# Side-chain replacements in an antibody Fv against a clostridial RNA-binding protein

The target was an RNA-binding protein from Clostridia, or possibly one domain of it.

Target sequence: MEKRIMVGQIVKSKSGRDQGRYFLVSRISPEQKSVFLVDGDKRLLNNPKKKNLCHVQVTKMIAREIAEKIQKGVAPCDQEIKRYLKESKVD

Starting Fv: VH: QVQLVQSGAEVKKPGASVKVSCKASGYNFTGTSMNWMRQAPGQGLEWMGWILDKLNWDTYADKFQGRVTFTLDTSISTAYMELSRLRSDDTAVYYCARWVFTDSGEKTDYWGQGTLVTVSS VL: DVVMTQSPLSLPVTLGQPASISCRSSQSFLDDFSFNTLHWYLQKPGQSPQLLIYLVSKRASGVPDRFSGSGSGTDFTLKISRVEAEDVGVYYCMQIDQGRRTFGQGTKLEIK

The site on the target comprised its N-terminal segment through V7, the strand S26–I28, loop residues L45, N46 and I62, a helix face from R64 to K72, and the loop G73–P76. Numbering is sequential along each chain and follows no antibody scheme.

All structures and effects on binding were computed rather than measured. Each variant was built on, and compared with, the best design so far, called the baseline.

## Light F29L and light F35M

Light F29 lay against target R4, and light F35 against target I62, R64 and A67. In this variant, predicted recognition of the target was poorer than in the baseline. No reliable pose emerged, and the pairing left each replacement's share unclear.

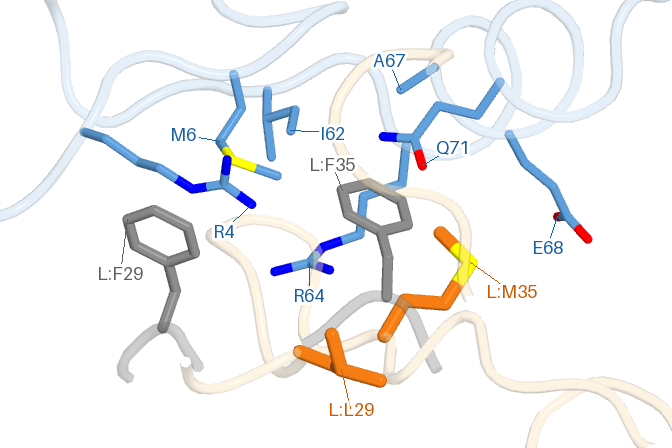
Light F29L and F35M laid onto the earlier pose near target R4, I62, R64 and A67, with old side chains gray, new ones orange and target residues blue. Throughout, dashed lines are the polar contacts of just the one model drawn; a bond that most other predictions lack is treated as absent in the text.

## Heavy S33Y

Heavy S33 sat against target G73, their backbones hydrogen-bonded. Our calculations indicated that S33Y disfavored complex formation. The complex could not be placed with confidence; a tyrosine ring may be too bulky where two backbones approach so closely.

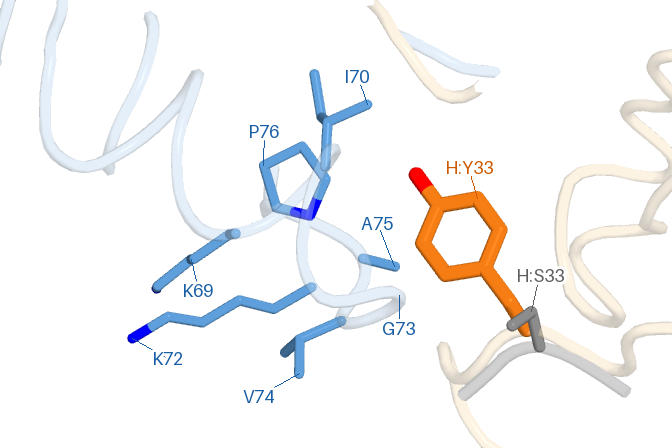
Heavy S33Y beside target K69–P76.

## Light Q27T

Light Q27 only grazed target R4. With threonine there, modelled binding held steady, and the baseline was kept. Light T27 made no lasting contact, and light F35 lost its packing with target A67, suggesting that neither former contact mattered much.

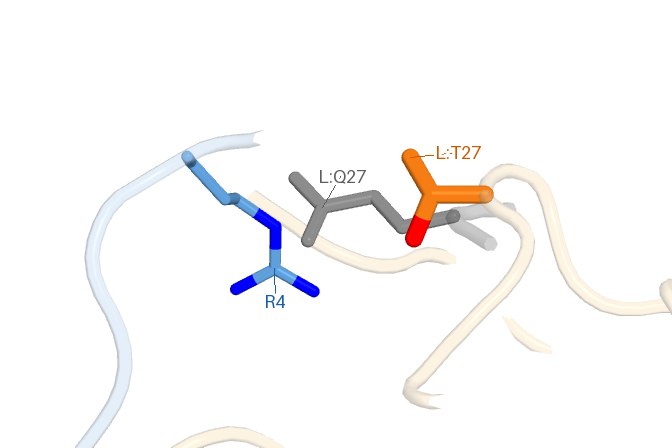
Light Q27T with target R4.

## Heavy N56L and light Q98V

Heavy N56 had no stable contact, whereas light Q98 hydrogen-bonded to the backbone of target I5 and V7 and rested on M6 and V7. With both replacements, the Fv was predicted to bind less tightly. Its pose was uncertain, and this pair alone could not separate the two effects.

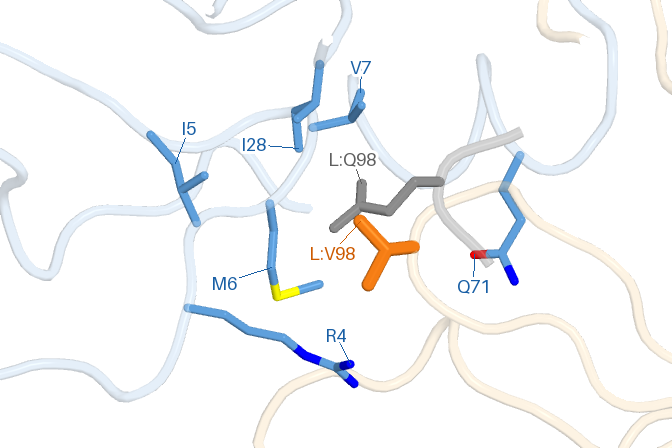
Light Q98V near target I5, M6 and V7.

## Heavy L52Y

Heavy L52 covered target G73 and A75. The Fv with L52Y underperformed the baseline in the prediction. No dependable pose was found, perhaps because a long, rigid tyrosine fitted this loop less well than leucine.

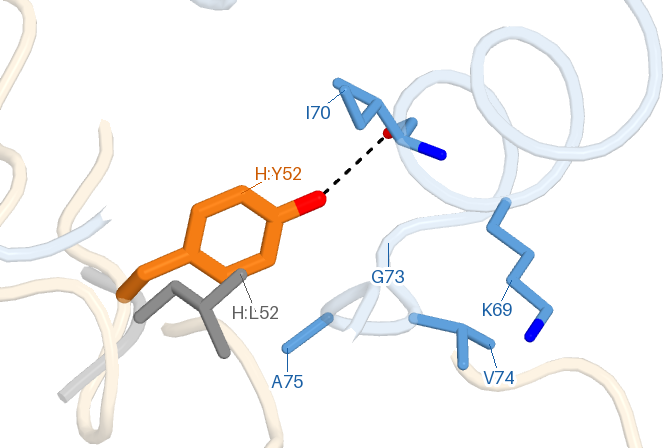
Heavy L52Y beside target G73, V74 and A75.

## Light Q98V

Here the glutamine bonded to the backbone of target I5 and V7 was replaced alone. Computed recognition was poorer than in the baseline. The pose was unresolved, but valine is shorter and lacks an amide, so the loss probably reflected missing hydrogen bonds.

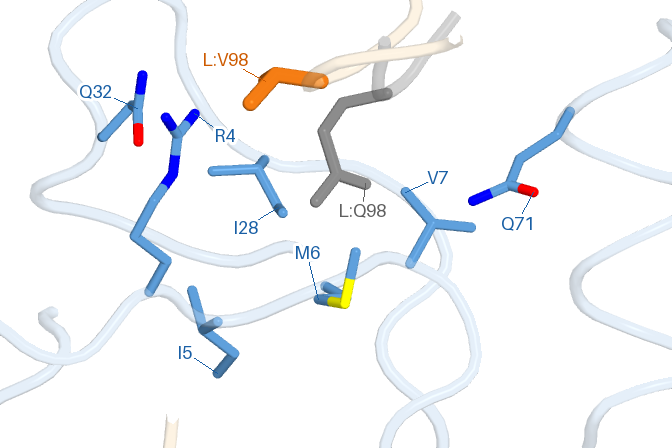
Light Q98V with target R4–V7, I28, Q32 and Q71.

## Light D97Q

Light D97 formed a salt bridge with target R4. Our calculations indicated that D97Q disfavored complex formation. They gave no trustworthy pose. Glutamine is polar but neutral, which suggested that the charge itself mattered.

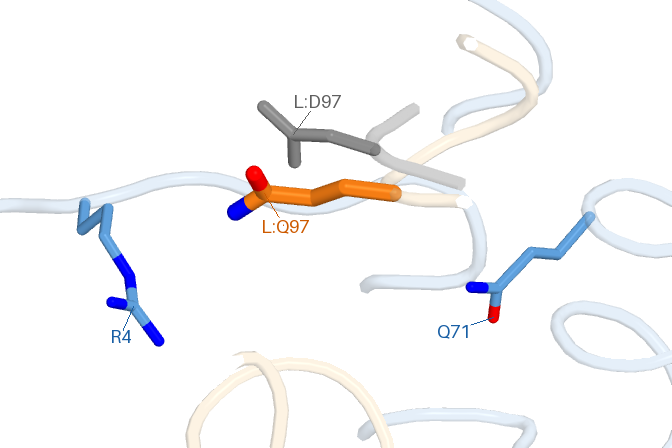
Light D97Q with target R4 and Q71.

## Light F29L

The light F29 ring, which leaned on target R4, was now replaced alone. Modelled binding dropped, and no settled pose remained. Arginine can stack on a ring or pair with an acid, and leucine may have suffered from offering neither.

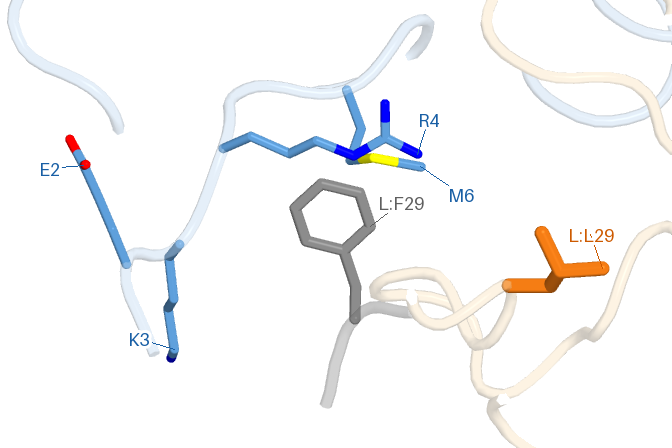
Light F29L laid onto the earlier pose near target E2, K3, R4 and M6.

## Light D97R

This replacement reversed the charge of light D97, the salt-bridge partner of target R4. With D97R, the Fv was predicted to bind less tightly. No contacts could be assigned reliably. As with glutamine, the acid was gone, and the two arginines may also have repelled each other.

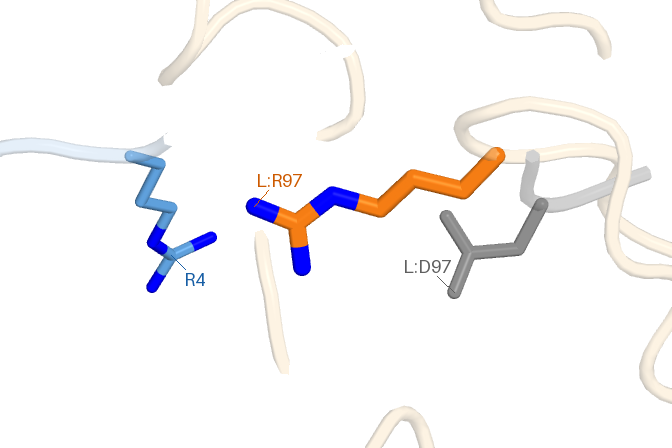
Light D97R with target R4.

## Heavy T102E and light Q98L

Heavy T102 had no consistent contact, while light Q98 held the backbone of target I5 and V7. This variant underperformed the baseline in the calculations, and its placement was uncertain. Leucine, like valine, cannot make the amide's hydrogen bonds, although heavy T102E may also have contributed.

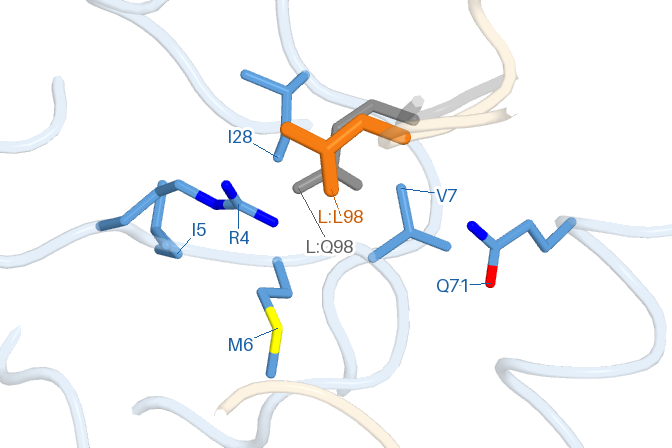
Light Q98L near target I5, M6 and V7.

## Light S28V

Light S28 made no persistent contact with the target. In the S28V variant, predicted recognition was about equal to that of the baseline, which was retained. Valine likewise found no partner, probably explaining the tolerance, although light F33 lost contact with target M6.

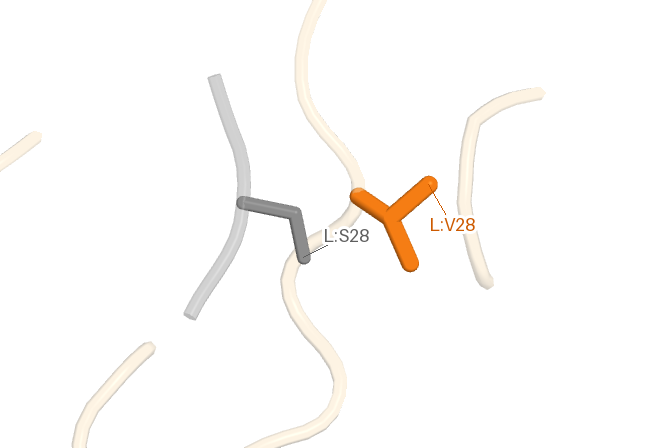
Light S28V, with no target residue near enough to draw.

## Light F35Q

Light F35 lay across target I62, R64 and A67. Our calculations indicated that F35Q disfavored complex formation. No clear pose resulted; a polar amide was plausibly a poor substitute for a broad ring on this largely hydrocarbon surface. The starting design was still the baseline.

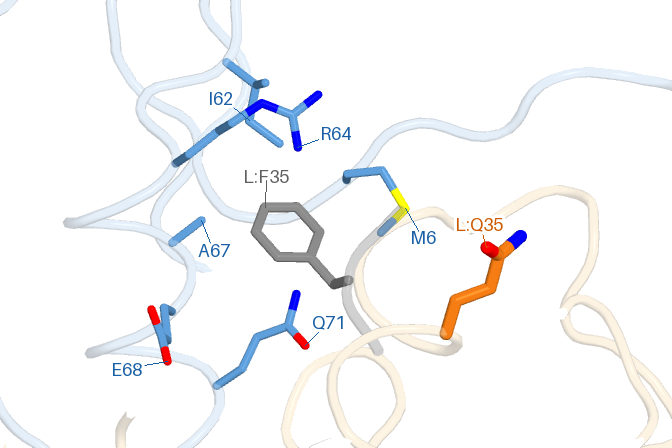
Light F35Q laid onto the earlier pose near target I62, R64, A67, E68 and Q71.

## Heavy T32F and light F29E

Heavy T32 only brushed target G73 and V74, and light F29 rested on target R4. With both replaced, modelled binding rose sharply, and the variant became the baseline.

Heavy F32 packed against target V74. Heavy V100 also reached that valine, heavy L55 met target I70, and heavy N56 gained a backbone hydrogen bond to target R27. Light E29 had no steady contact in this model, though its charge would suit the basic target N-terminus. Better burial of target V74 was a plausible cause, but neither replacement was tested alone.

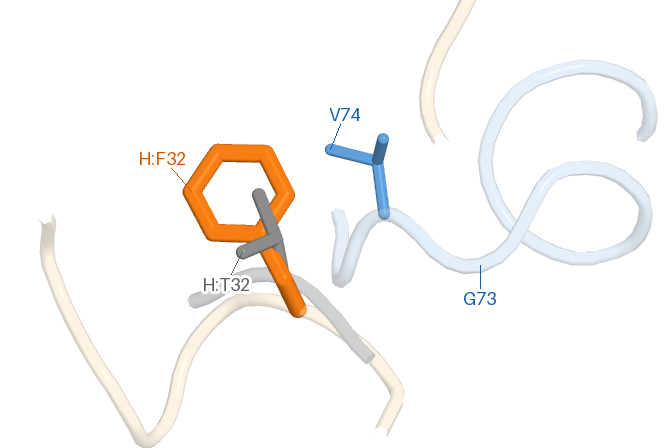
Heavy T32F with target G73 and V74.

## Heavy W99L

Heavy W99 made only glancing contact with target K72 and G73. The Fv with W99L was predicted to outbind the baseline and took its place. Leucine itself merely grazed target K72, but heavy V100 now packed against target G73, and heavy F101 against target K72. Removing the bulky indole may have let these neighbors settle closer.

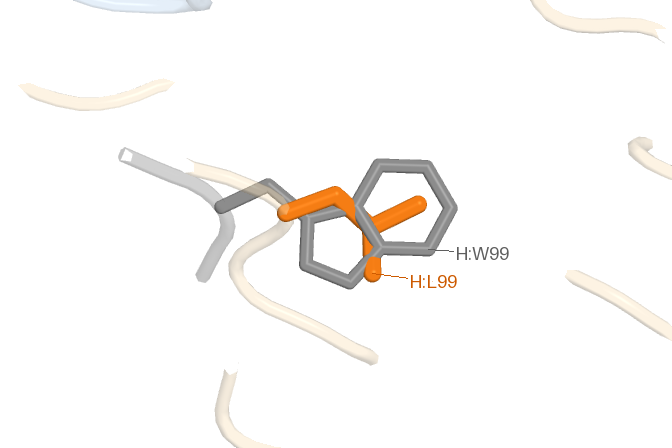
Heavy W99L, with no target residue near enough to draw.

## Heavy G31A

Heavy G31 shared a backbone-to-backbone hydrogen bond with target A75. In the G31A variant, computed recognition roughly equalled that of the baseline, so glycine stayed. The bond persisted, as might be expected of one needing no side chain, while heavy W57 lost contact with target I70.

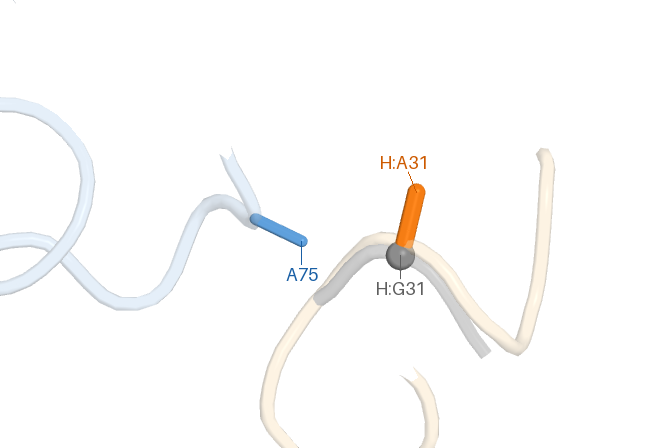
Heavy G31A with target A75.

## Light G99A

The backbone of light G99 hydrogen-bonded to target Q71. Our calculations indicated that G99A favored complex formation, and it was carried forward. Alanine kept the bond, while heavy L52 lost its packing with target A75, and heavy V100 with target G73. These contacts did not explain the gain; alanine may have stiffened the loop in a useful shape.

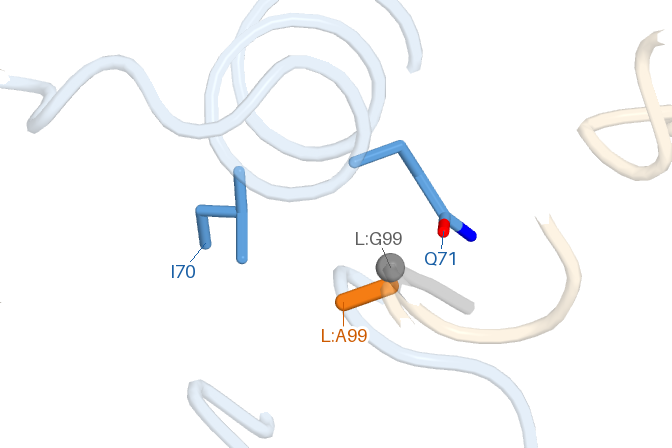
Light G99A with target I70 and Q71.

## Heavy N56E

Heavy N56 bonded through its backbone to target R27, and both touched target N46 and hydrogen-bonded to its backbone. With glutamate there, modelled binding dropped, and the baseline stood.

Heavy E56 kept the other contacts but lost the bond to target N46, and heavy L52 displaced heavy L55 as a contact of target A75. Asparagine's side chain can donate a hydrogen bond to a backbone carbonyl and glutamate's cannot, a likely reason for the drop.

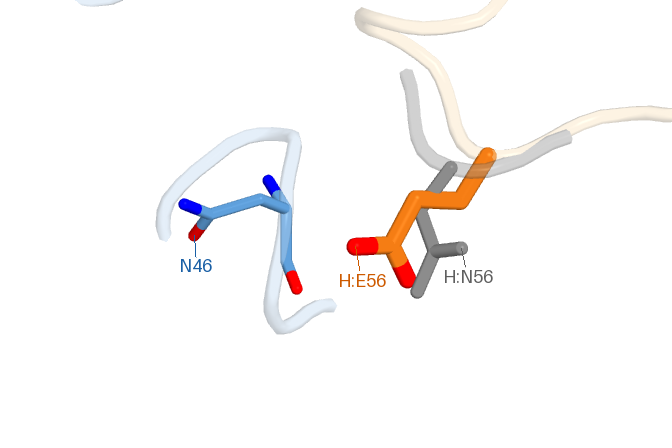
Heavy N56E with target N46.

## Light Q98G

Light Q98 bonded to the backbone of target I5 and V7, lay against M6, and reached target Q71 through its own backbone. With Q98G, the Fv was predicted to bind far less tightly, and glutamine was kept.

Glycine scarcely touched target Q71. Also lost were the salt bridge from light D32 to target K3 and the hydrogen bonds from light A99 to target Q71 and light R101 to target K72. This spread suggested that glutamine anchored the surrounding light-chain loops.

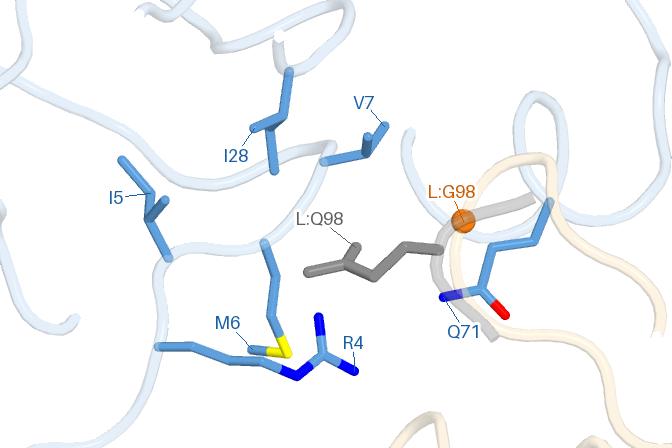
Light Q98G with target R4–V7, I28 and Q71.

## Heavy T32F and W99L with light F29E and G99A

The best design carried these four replacements and ranked far above the start, with a confidently predicted interface. In its model, light E29 did form a salt bridge with target R4.

Final Fv: VH: QVQLVQSGAEVKKPGASVKVSCKASGYNFTGFSMNWMRQAPGQGLEWMGWILDKLNWDTYADKFQGRVTFTLDTSISTAYMELSRLRSDDTAVYYCARLVFTDSGEKTDYWGQGTLVTVSS VL: DVVMTQSPLSLPVTLGQPASISCRSSQSELDDFSFNTLHWYLQKPGQSPQLLIYLVSKRASGVPDRFSGSGSGTDFTLKISRVEAEDVGVYYCMQIDQARRTFGQGTKLEIK

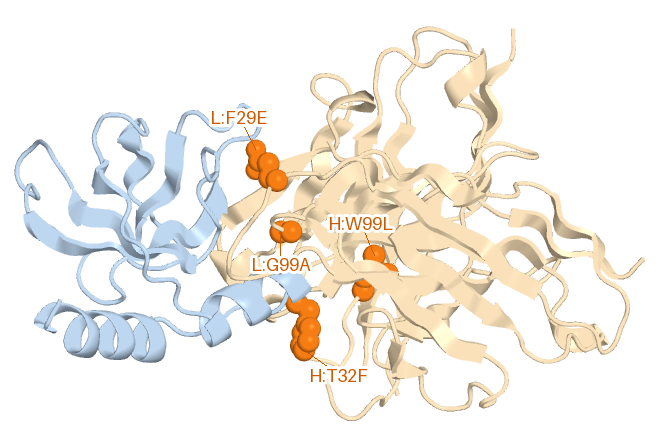
The whole final complex, with the target pale blue, the Fv pale orange and side chains differing from the start as orange spheres.

## What this target wants from a binder

At the target's N-terminus, the predictions favored polar partners: glutamine at light 98 for the backbone of target I5 and V7, and an acid at light 97 for target R4. Light E29 and D32 added salt bridges in the final model. Along the helix, they favored phenylalanine at light 35 and alanine over glycine at light 99.

Around target G73–A75, they favored close packing without crowding, with a small serine at heavy 33 and leucine rather than a large ring at heavy 52 and 99. Heavy F32 covered target V74, though its benefit was seen only together with light E29. Heavy 56 did better with an amide than an acid beside target N46.

The predictions argued against removing the light 98 amide, neutralizing or reversing light 97, and placing leucine at light 29, glutamine at light 35 or tyrosine at heavy 33 or 52. Light 27, light 28 and heavy 31 tolerated the replacements tried, without predicted gain.